# Changing a nanobody against a Corynebacterium kutscheri protein

The target is a predicted transcriptional regulator from Corynebacterium kutscheri.

Target sequence: MRMYEDNDINNTLFNEEVVSAASEVFSMLADITRIKIILALSTHGELAVGTLAKVVNRRPPSVSQHLAKMRMLRIVLSRQEGTTVYYRLADEHASALVREALHQAEHTLIETSQIPGHHIGDQ

Starting nanobody, numbered sequentially along the chain: QVQLVESGGGLVQAGGSLRLSCAASGSTLLIIAMGWYRQAPGKQRELVAAINNEGTTYYADSVKGRFTLSRDNAKNTVYLQMNSLKPEDTAVYYCNVVSYLGYWGQGTQVTVSS

Modelled complex:
Amino acid sequence: MRMYEDNDINNTLFNEEVVSAASEVFSMLADITRIKIILALSTHGELAVGTLAKVVNRRPPSVSQHLAKMRMLRIVLSRQEGTTVYYRLADEHASALVREALHQAEHTLIETSQIPGHHIGDQ
Amino acid sequence: QVQLVESGGGLVQAGGSLRLSCAASGSTLLIIAMGWYRQAPGKQRELVAAINNEGTTYYADSVKGRFTLSRDNAKNTVYLQMNSLKPEDTAVYYCNVVSYLGYWGQGTQVTVSS
Repeated sequence: MRMYEDNDINNTLFNEEVVSAASEVFSMLADITRIKIILALSTHGELAVGTLAKVVNRRPPSVSQHLAKMRMLRIVLSRQEGTTVYYRLADEHASALVREALHQAEHTLIETSQIPGHHIGDQ
Repeated sequence: QVQLVESGGGLVQAGGSLRLSCAASGSTLLIIAMGWYRQAPGKQRELVAAINNEGTTYYADSVKGRFTLSRDNAKNTVYLQMNSLKPEDTAVYYCNVVSYLGYWGQGTQVTVSS
């Protein structure tokens, strides 16, 4: 029987700086408004803050604060044109992560809907 | 796991200055984006300034030009220099990692008298 030592595996298998940074990315994506922003930018490319606010049905100051946080983690890039600021995704990674999370959620919802009115296992 | 300690608040007259400190332990600030938030009585908490590991900064319009963030990586500390303070800057100030939601310390009170 083989003994498993978590500390040795963690020290051997993981770059702790990269794992910590990845945790911050997941924490940033764990927000309904930011998921919608990523999807809107993935679909439309580059959008102004005011247009984003309409698309995600939120007030512009709230969207602006979300975008500021996302820019700190380089999930989005900004450019200014006159008095208007435009945003776009920095690359494909955030949208790919969101799409995989949506695929997983859809599988869960389909399985749950095939047992209507039934108590789900843990409850 | 990052533990954050805010300090540097106090009572100051309008036009004055304060420097807030956010010291981190457990994990290095070299790889995390940090933000200062504030909450005035009866208002929602708002992000006022943020800095990432590359030195990119954000400032809310209400504080731009008056507040300056800096990071001292040797001390794992982020500073918020607040100049030209106004009574409307009166609030409890909190530091947090930009990605975290819902984990707030007690903050540090800043009171600006006219």

Every structure and outcome here comes from computed predictions, and none from measurement.

## A33->G

Is A33->G, in the nanobody's CDR1, predicted to give the target a stronger partner than the starting design? No, a far weaker one. A33 only grazes the target's M72 and L73, yet with glycine the model finds no reliable binding pose. The lost methyl group may fill a small hydrophobic space, or glycine may leave the backbone too flexible.

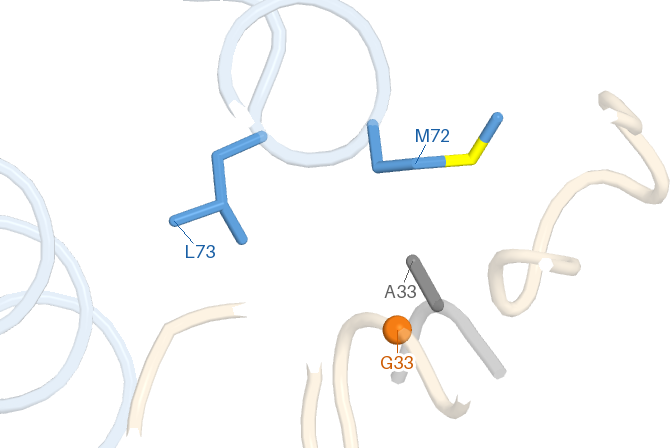
A33->G beside target M72 and L73, with the old side chain gray, the new one orange and the target's residues blue. Dashes in these pictures mark polar contacts in a single prediction; the text follows the consensus of the predictions, so the two can differ.

## Y58->F

Does the Y58->F variant represent an improvement in predicted binding? Yes, an improvement, and it becomes the best design so far. Both rings at this CDR2 position rest against the target's A68, and the nanobody's I32 gains a backbone hydrogen bond to target E24. Dropping the hydroxyl plausibly suits a nonpolar neighbor like alanine.

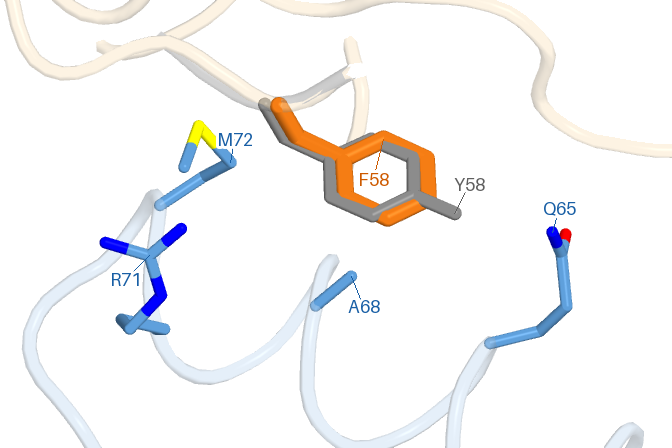
Y58->F with target Q65, A68, R71 and M72.

## L30->I, I32->L, F58->I and S99->G

How would you describe the predicted impact of L30->I, I32->L, F58->I and S99->G? Strongly negative, most likely. No credible pose remains. All these positions meet the target: L30 at E17, S20 and A21; I32 at A21, E24 and L73; F58 at A68; and S99 at E24. Even swaps between leucine and isoleucine alter shape, but this candidate cannot show which change is responsible.

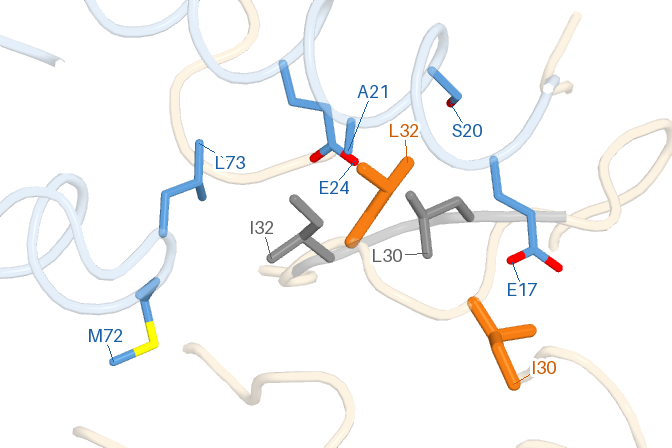
I32->L and L30->I laid onto the earlier design's pose, with target E17, S20, A21, E24, M72 and L73.

## L29->E, F58->Y and L101->K

Should L29->E, F58->Y and L101->K make a stronger partner than the best design so far? No, a much weaker one is predicted, with no dependable pose. L29 lies at the edge of the target's E16 and E17, where glutamate might be repelled. F58->Y undoes the earlier gain beside target A68, while L101 in CDR3 has no consistent contact. The separate effects are unresolved.

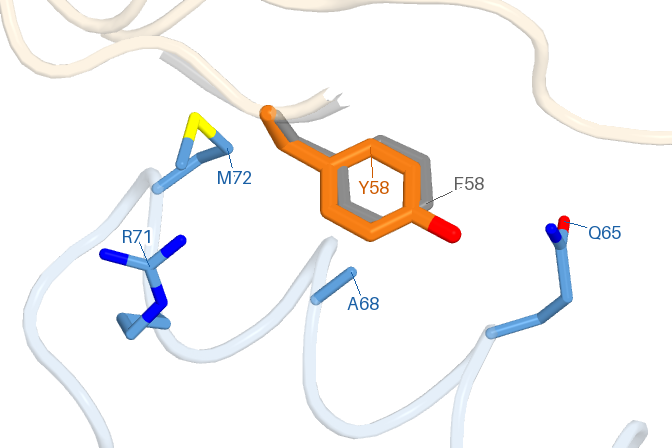
F58->Y laid onto the earlier design's pose, with target Q65, A68, R71 and M72.

## L30->H, N52->F and T56->I

Does the variant with L30->H, N52->F and T56->I improve modelled binding? No, it is a large regression, and the model cannot place it confidently. In CDR2, N52 lies against the target's M72 and hydrogen-bonds to its backbone, which a phenylalanine side chain cannot do. That is a plausible cause, although L30 also loses its nonpolar side chain beside target A21, and T56 changes at the fringe of target R71 and M72.

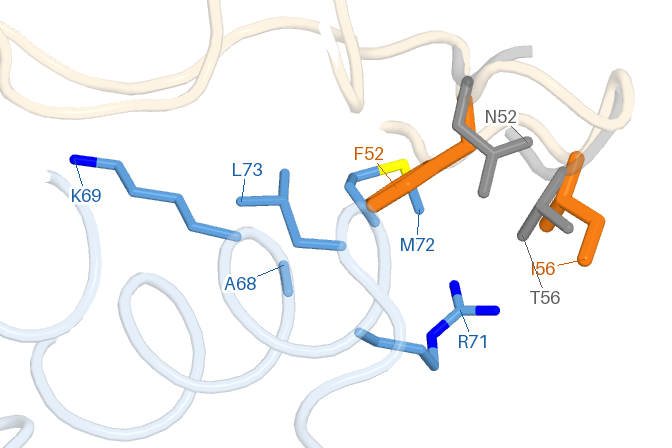
N52->F and T56->I laid onto the earlier design's pose, with target A68, K69, R71, M72 and L73.

## S99->G

What impact is S99->G alone expected to have on binding? A very negative one. S99, in CDR3, sits against the target's E24 and hydrogen-bonds to it, whereas the glycine variant has no convincing pose. Losing the side chain, loosening the loop or both could be responsible. This change may also be enough to explain the earlier candidate that contained it.

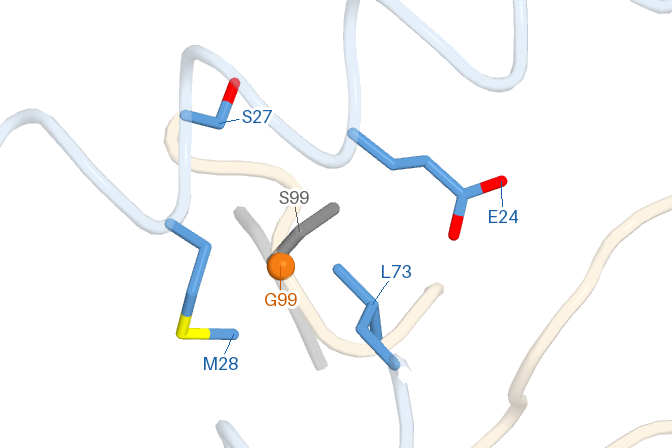
S99->G with target E24, S27, M28 and L73.

## L29->V, L30->I, I31->T and S99->Q

Do L29->V, L30->I, I31->T and S99->Q give the target a stronger predicted partner? No, a weaker one. Q99 keeps the hydrogen bond to target E24 and extends to S27 and M28. I30 retains target E17 and the backbone bond to S20 but loses A21, while V29 and T31 remain marginal. The lost packing may matter, though no change is isolated, and the longer reach of Q99 does not rescue the combination.

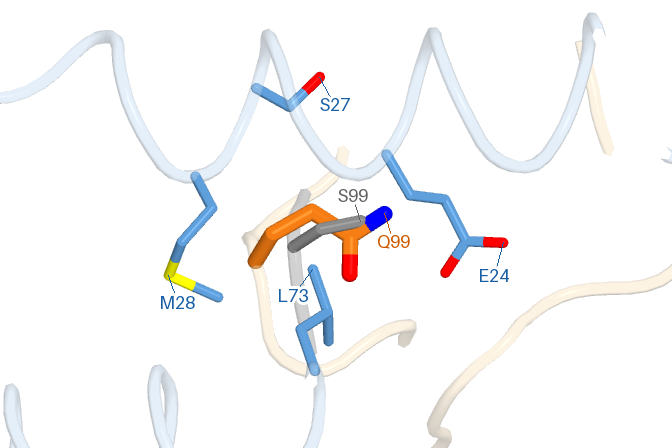
S99->Q with target E24, S27, M28 and L73.

## L101->G

Is the L101->G variant an improvement in computed binding? No, a severe regression, without a trustworthy pose. L101 has no lasting contact with the target in the best design so far, so the contacts do not explain this result.

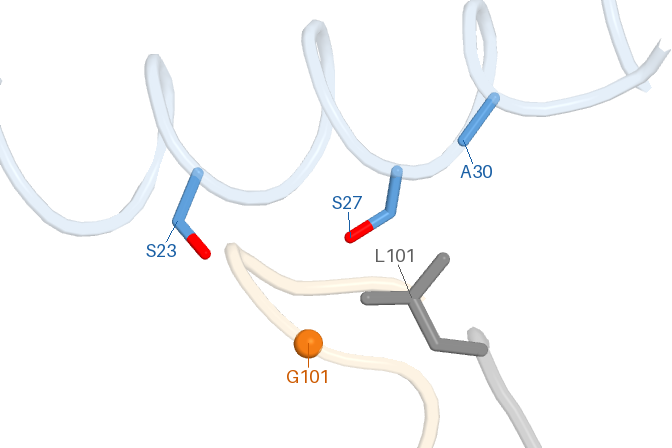
L101->G laid onto the earlier design's pose, with target S23, S27 and A30.

## I32->F

How would you describe the effect of I32->F on predicted binding? Sharply negative, most likely. I32, in CDR1, fits among the target's A21, E24 and L73 and makes a backbone hydrogen bond to E24. With phenylalanine, no reliable pose emerges. The site lies between two target helices and may be too tight for an aromatic ring.

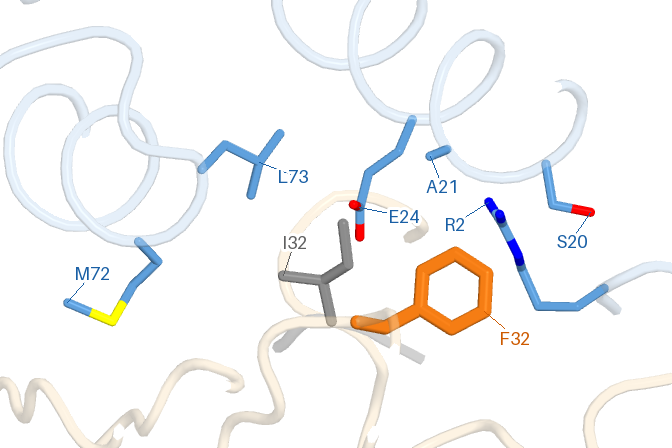
I32->F with target R2, S20, A21, E24, M72 and L73.

## L30->F

Is L30->F expected to give the target a stronger partner? Yes, a stronger one, and the change is carried forward. L30 touches target E17 and A21 and makes a backbone hydrogen bond to S20. F30 shows only the E17 contact here, though the others reappear in later models. A broad ring may cover this helix surface better, but the contacts alone do not account for the gain.

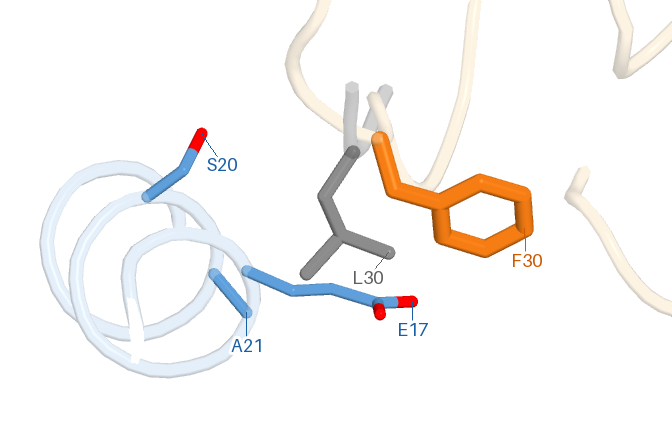
L30->F with target E17, S20 and A21.

## S99->G with F30 in place

Does S99->G improve predicted binding now that the nanobody carries F30? No, it is again a large regression. Serine rests against the target's E24, and glycine leaves no credible pose. The same result in two backgrounds suggests that position 99 needs a side chain.

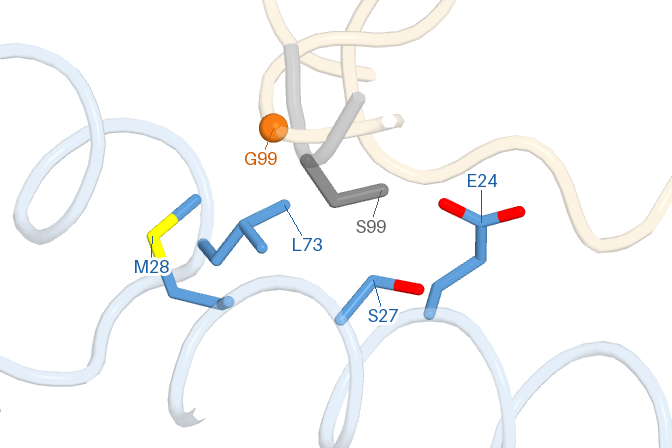
S99->G with target E24, S27, M28 and L73.

## E54->W, T56->E and V97->K

What is the likely impact of E54->W, T56->E and V97->K on modelled binding? Positive, and this candidate becomes the best design so far. E54 gives up its salt bridge to R74, in a target loop, but W54 still lies against that arginine. Position 56, previously marginal, now supplies the salt bridge. In CDR3, K97 presses against target E24, which valine only brushed.

An aromatic ring and a carboxylate both suit arginine, and lysine suits an acidic neighbor. The gain belongs to the changes as a group.

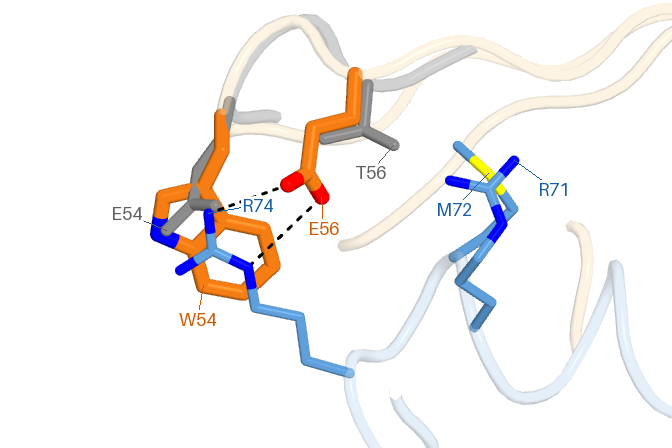
E54->W and T56->E with target R71, M72 and R74.

## L29->S

Does L29->S make a stronger predicted partner than the best design so far? No, an equivalent one, and it is not adopted here. L29 has no consistent contact in this design, and serine just reaches the target's S20. This edge of CDR1 appears not to need a hydrophobic side chain.

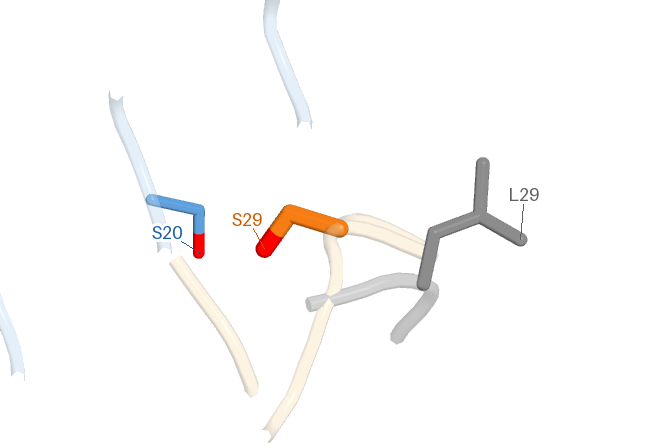
L29->S with target S20.

## L101->G with F30, W54, E56 and K97 in place

Does L101->G represent an improvement in this background? No; predicted binding is neither better nor worse, so L101 stays for now. Leucine skims the target's S27, A30 and R34, and glycine makes no steady contact. The same change was very costly earlier, so the intervening gains may have made the pose more tolerant.

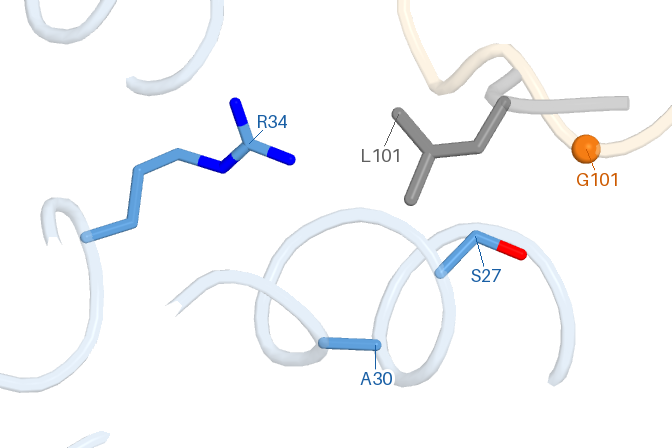
L101->G with target S27, A30 and R34.

## F30->V, I32->K, A33->G and N52->L

How are F30->V, I32->K, A33->G and N52->L expected to affect binding? Very negatively, with no dependable pose. Valine shrinks the side chain against target E17 and S20, and lysine brings charge toward the nonpolar A21 and L73. Glycine removes the methyl group on target M72, and leucine cannot supply the side-chain hydrogen bond to that residue's backbone. Any could contribute, and A33->G has already been costly alone.

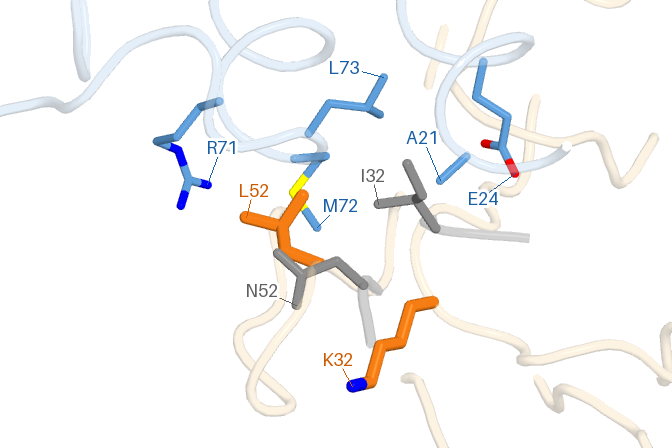
N52->L and I32->K laid onto the earlier design's pose, with target A21, E24, R71, M72 and L73.

## W54->G, E56->S, K97->V and L101->G

Are W54->G, E56->S, K97->V and L101->G predicted to give the target a stronger partner? No, a far weaker one that cannot be placed with confidence. The changes strip away the ring and acid at target R74 and the lysine at target E24. Since L101->G alone is neutral in this background, those losses are the likelier cause, though they may also make G101 costly again.

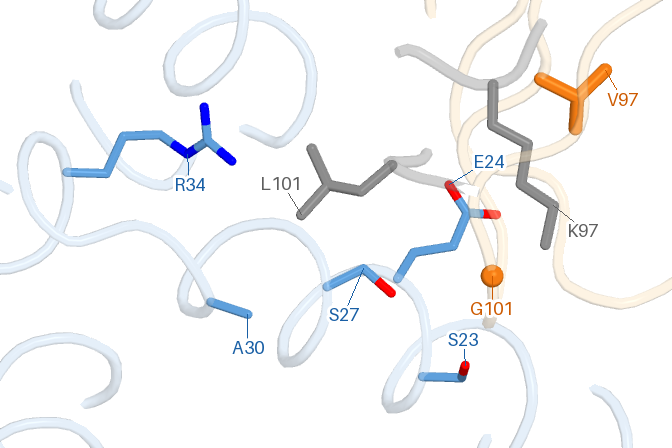
L101->G and K97->V laid onto the earlier design's pose, with target S23, E24, S27, A30 and R34.

## I32->E

Does the I32->E variant improve computed binding? No, it is a major regression. Glutamate still touches the target's E24 but sets a like charge beside it, losing the backbone hydrogen bond and the packing on A21 and L73. The nanobody's K97 gains a salt bridge to E24, evidently too little to compensate. Together with I32->F, this suggests that the site needs both nonpolar character and a compact shape.

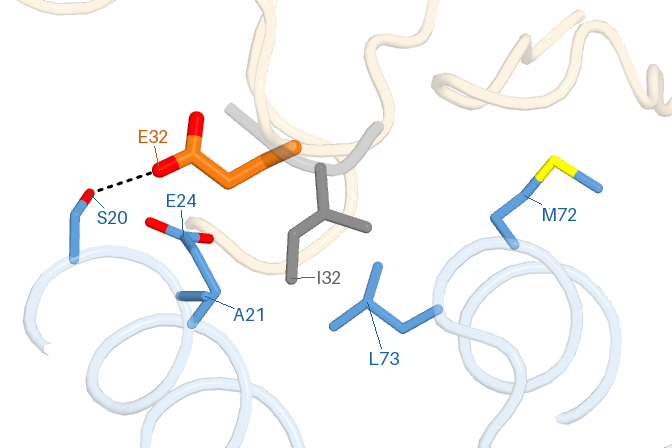
I32->E with target S20, A21, E24, M72 and L73.

## L29->S, N53->S, Y100->S and L101->G

How would you describe the predicted impact of L29->S, N53->S, Y100->S and L101->G? Positive, most likely, and all are carried forward. None of these positions holds the target firmly before or after: S29 grazes target S20, and the slight contacts of L101 disappear. L29->S and L101->G are each neutral alone, so the gain may come from the other changes or from the combination. The contacts offer no explanation.

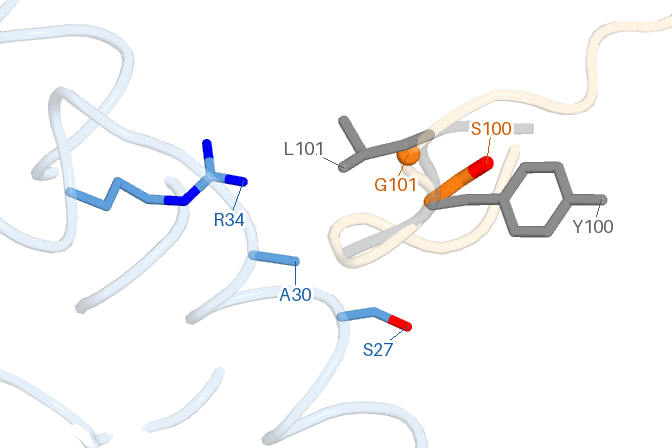
L101->G and Y100->S with target S27, A30 and R34.

## F30->Y, A33->T, F58->Y and S99->F

Should F30->Y, A33->T, F58->Y and S99->F yield a stronger partner? No, a much weaker one is predicted. F99 spreads across target E24, S27, M28, R34, K69 and L73 but loses serine's hydrogen bond. T33 trades packing on target M72 for hydrogen bonds to E24, and Y58 touches M72 as well as A68.

Meanwhile, Y30 merely rests on target S20, losing its backbone bond there and its packing on E17 and A21. The unchanged I32 loses target A21, L73 and its backbone bond to E24. The bulkier residues may together push CDR1 out of position.

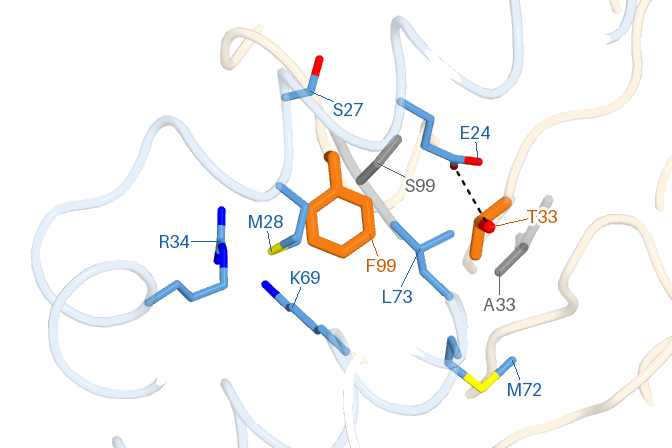
S99->F and A33->T with target E24, S27, M28, R34, K69, M72 and L73.

## The resulting design

The best design overall carries L29->S, L30->F, N53->S, E54->W, T56->E, Y58->F, V97->K, Y100->S and L101->G. It is predicted to bind far better than the starting nanobody, with a confidently modelled interface.

Its sequence: QVQLVESGGGLVQAGGSLRLSCAASGSTSFIIAMGWYRQAPGKQRELVAAINSWGETFYADSVKGRFTLSRDNAKNTVYLQMNSLKPEDTAVYYCNKVSSGGYWGQGTQVTVSS

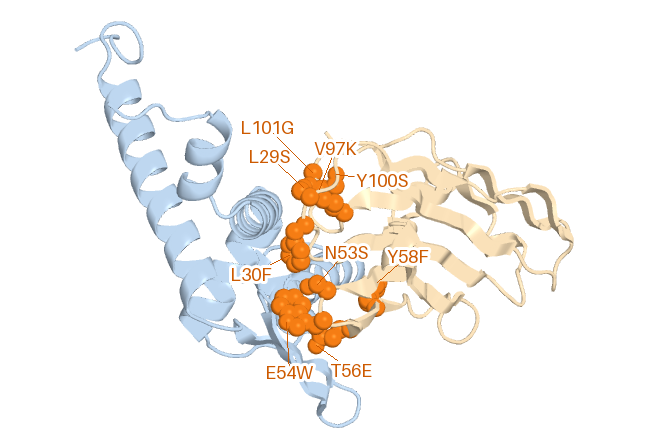
The whole final complex, with the target pale blue, the nanobody pale orange and the side chains that differ from the start as orange spheres.

## What this target wants from a binder

In CDR1, the predictions favor phenylalanine at 30 along the target's E17, S20 and A21, isoleucine at 32 among A21, E24 and L73, and alanine at 33 against M72.

In CDR2, they favor phenylalanine over tyrosine at 58, beside target A68, and retaining N52 with its hydrogen bond to the backbone of target M72. W54 and E56 offer target R74 a ring and a negative charge, although their benefit appears only together with K97. In CDR3, the small, polar S99 suits target E24.

The nanobody's Y37, L47, A50, T57 and V98 complete the interface along the target's Q65 to L73 stretch. They are never varied, so their preferences remain untested. Peripheral positions 29, 53, 100 and 101 accept small residues once the other favored changes are present.

The predictions argue against glycine at binder positions 33 and 99, against an aromatic or acidic residue at 32, and against combinations that gain new contacts at the expense of those made by F30 and I32.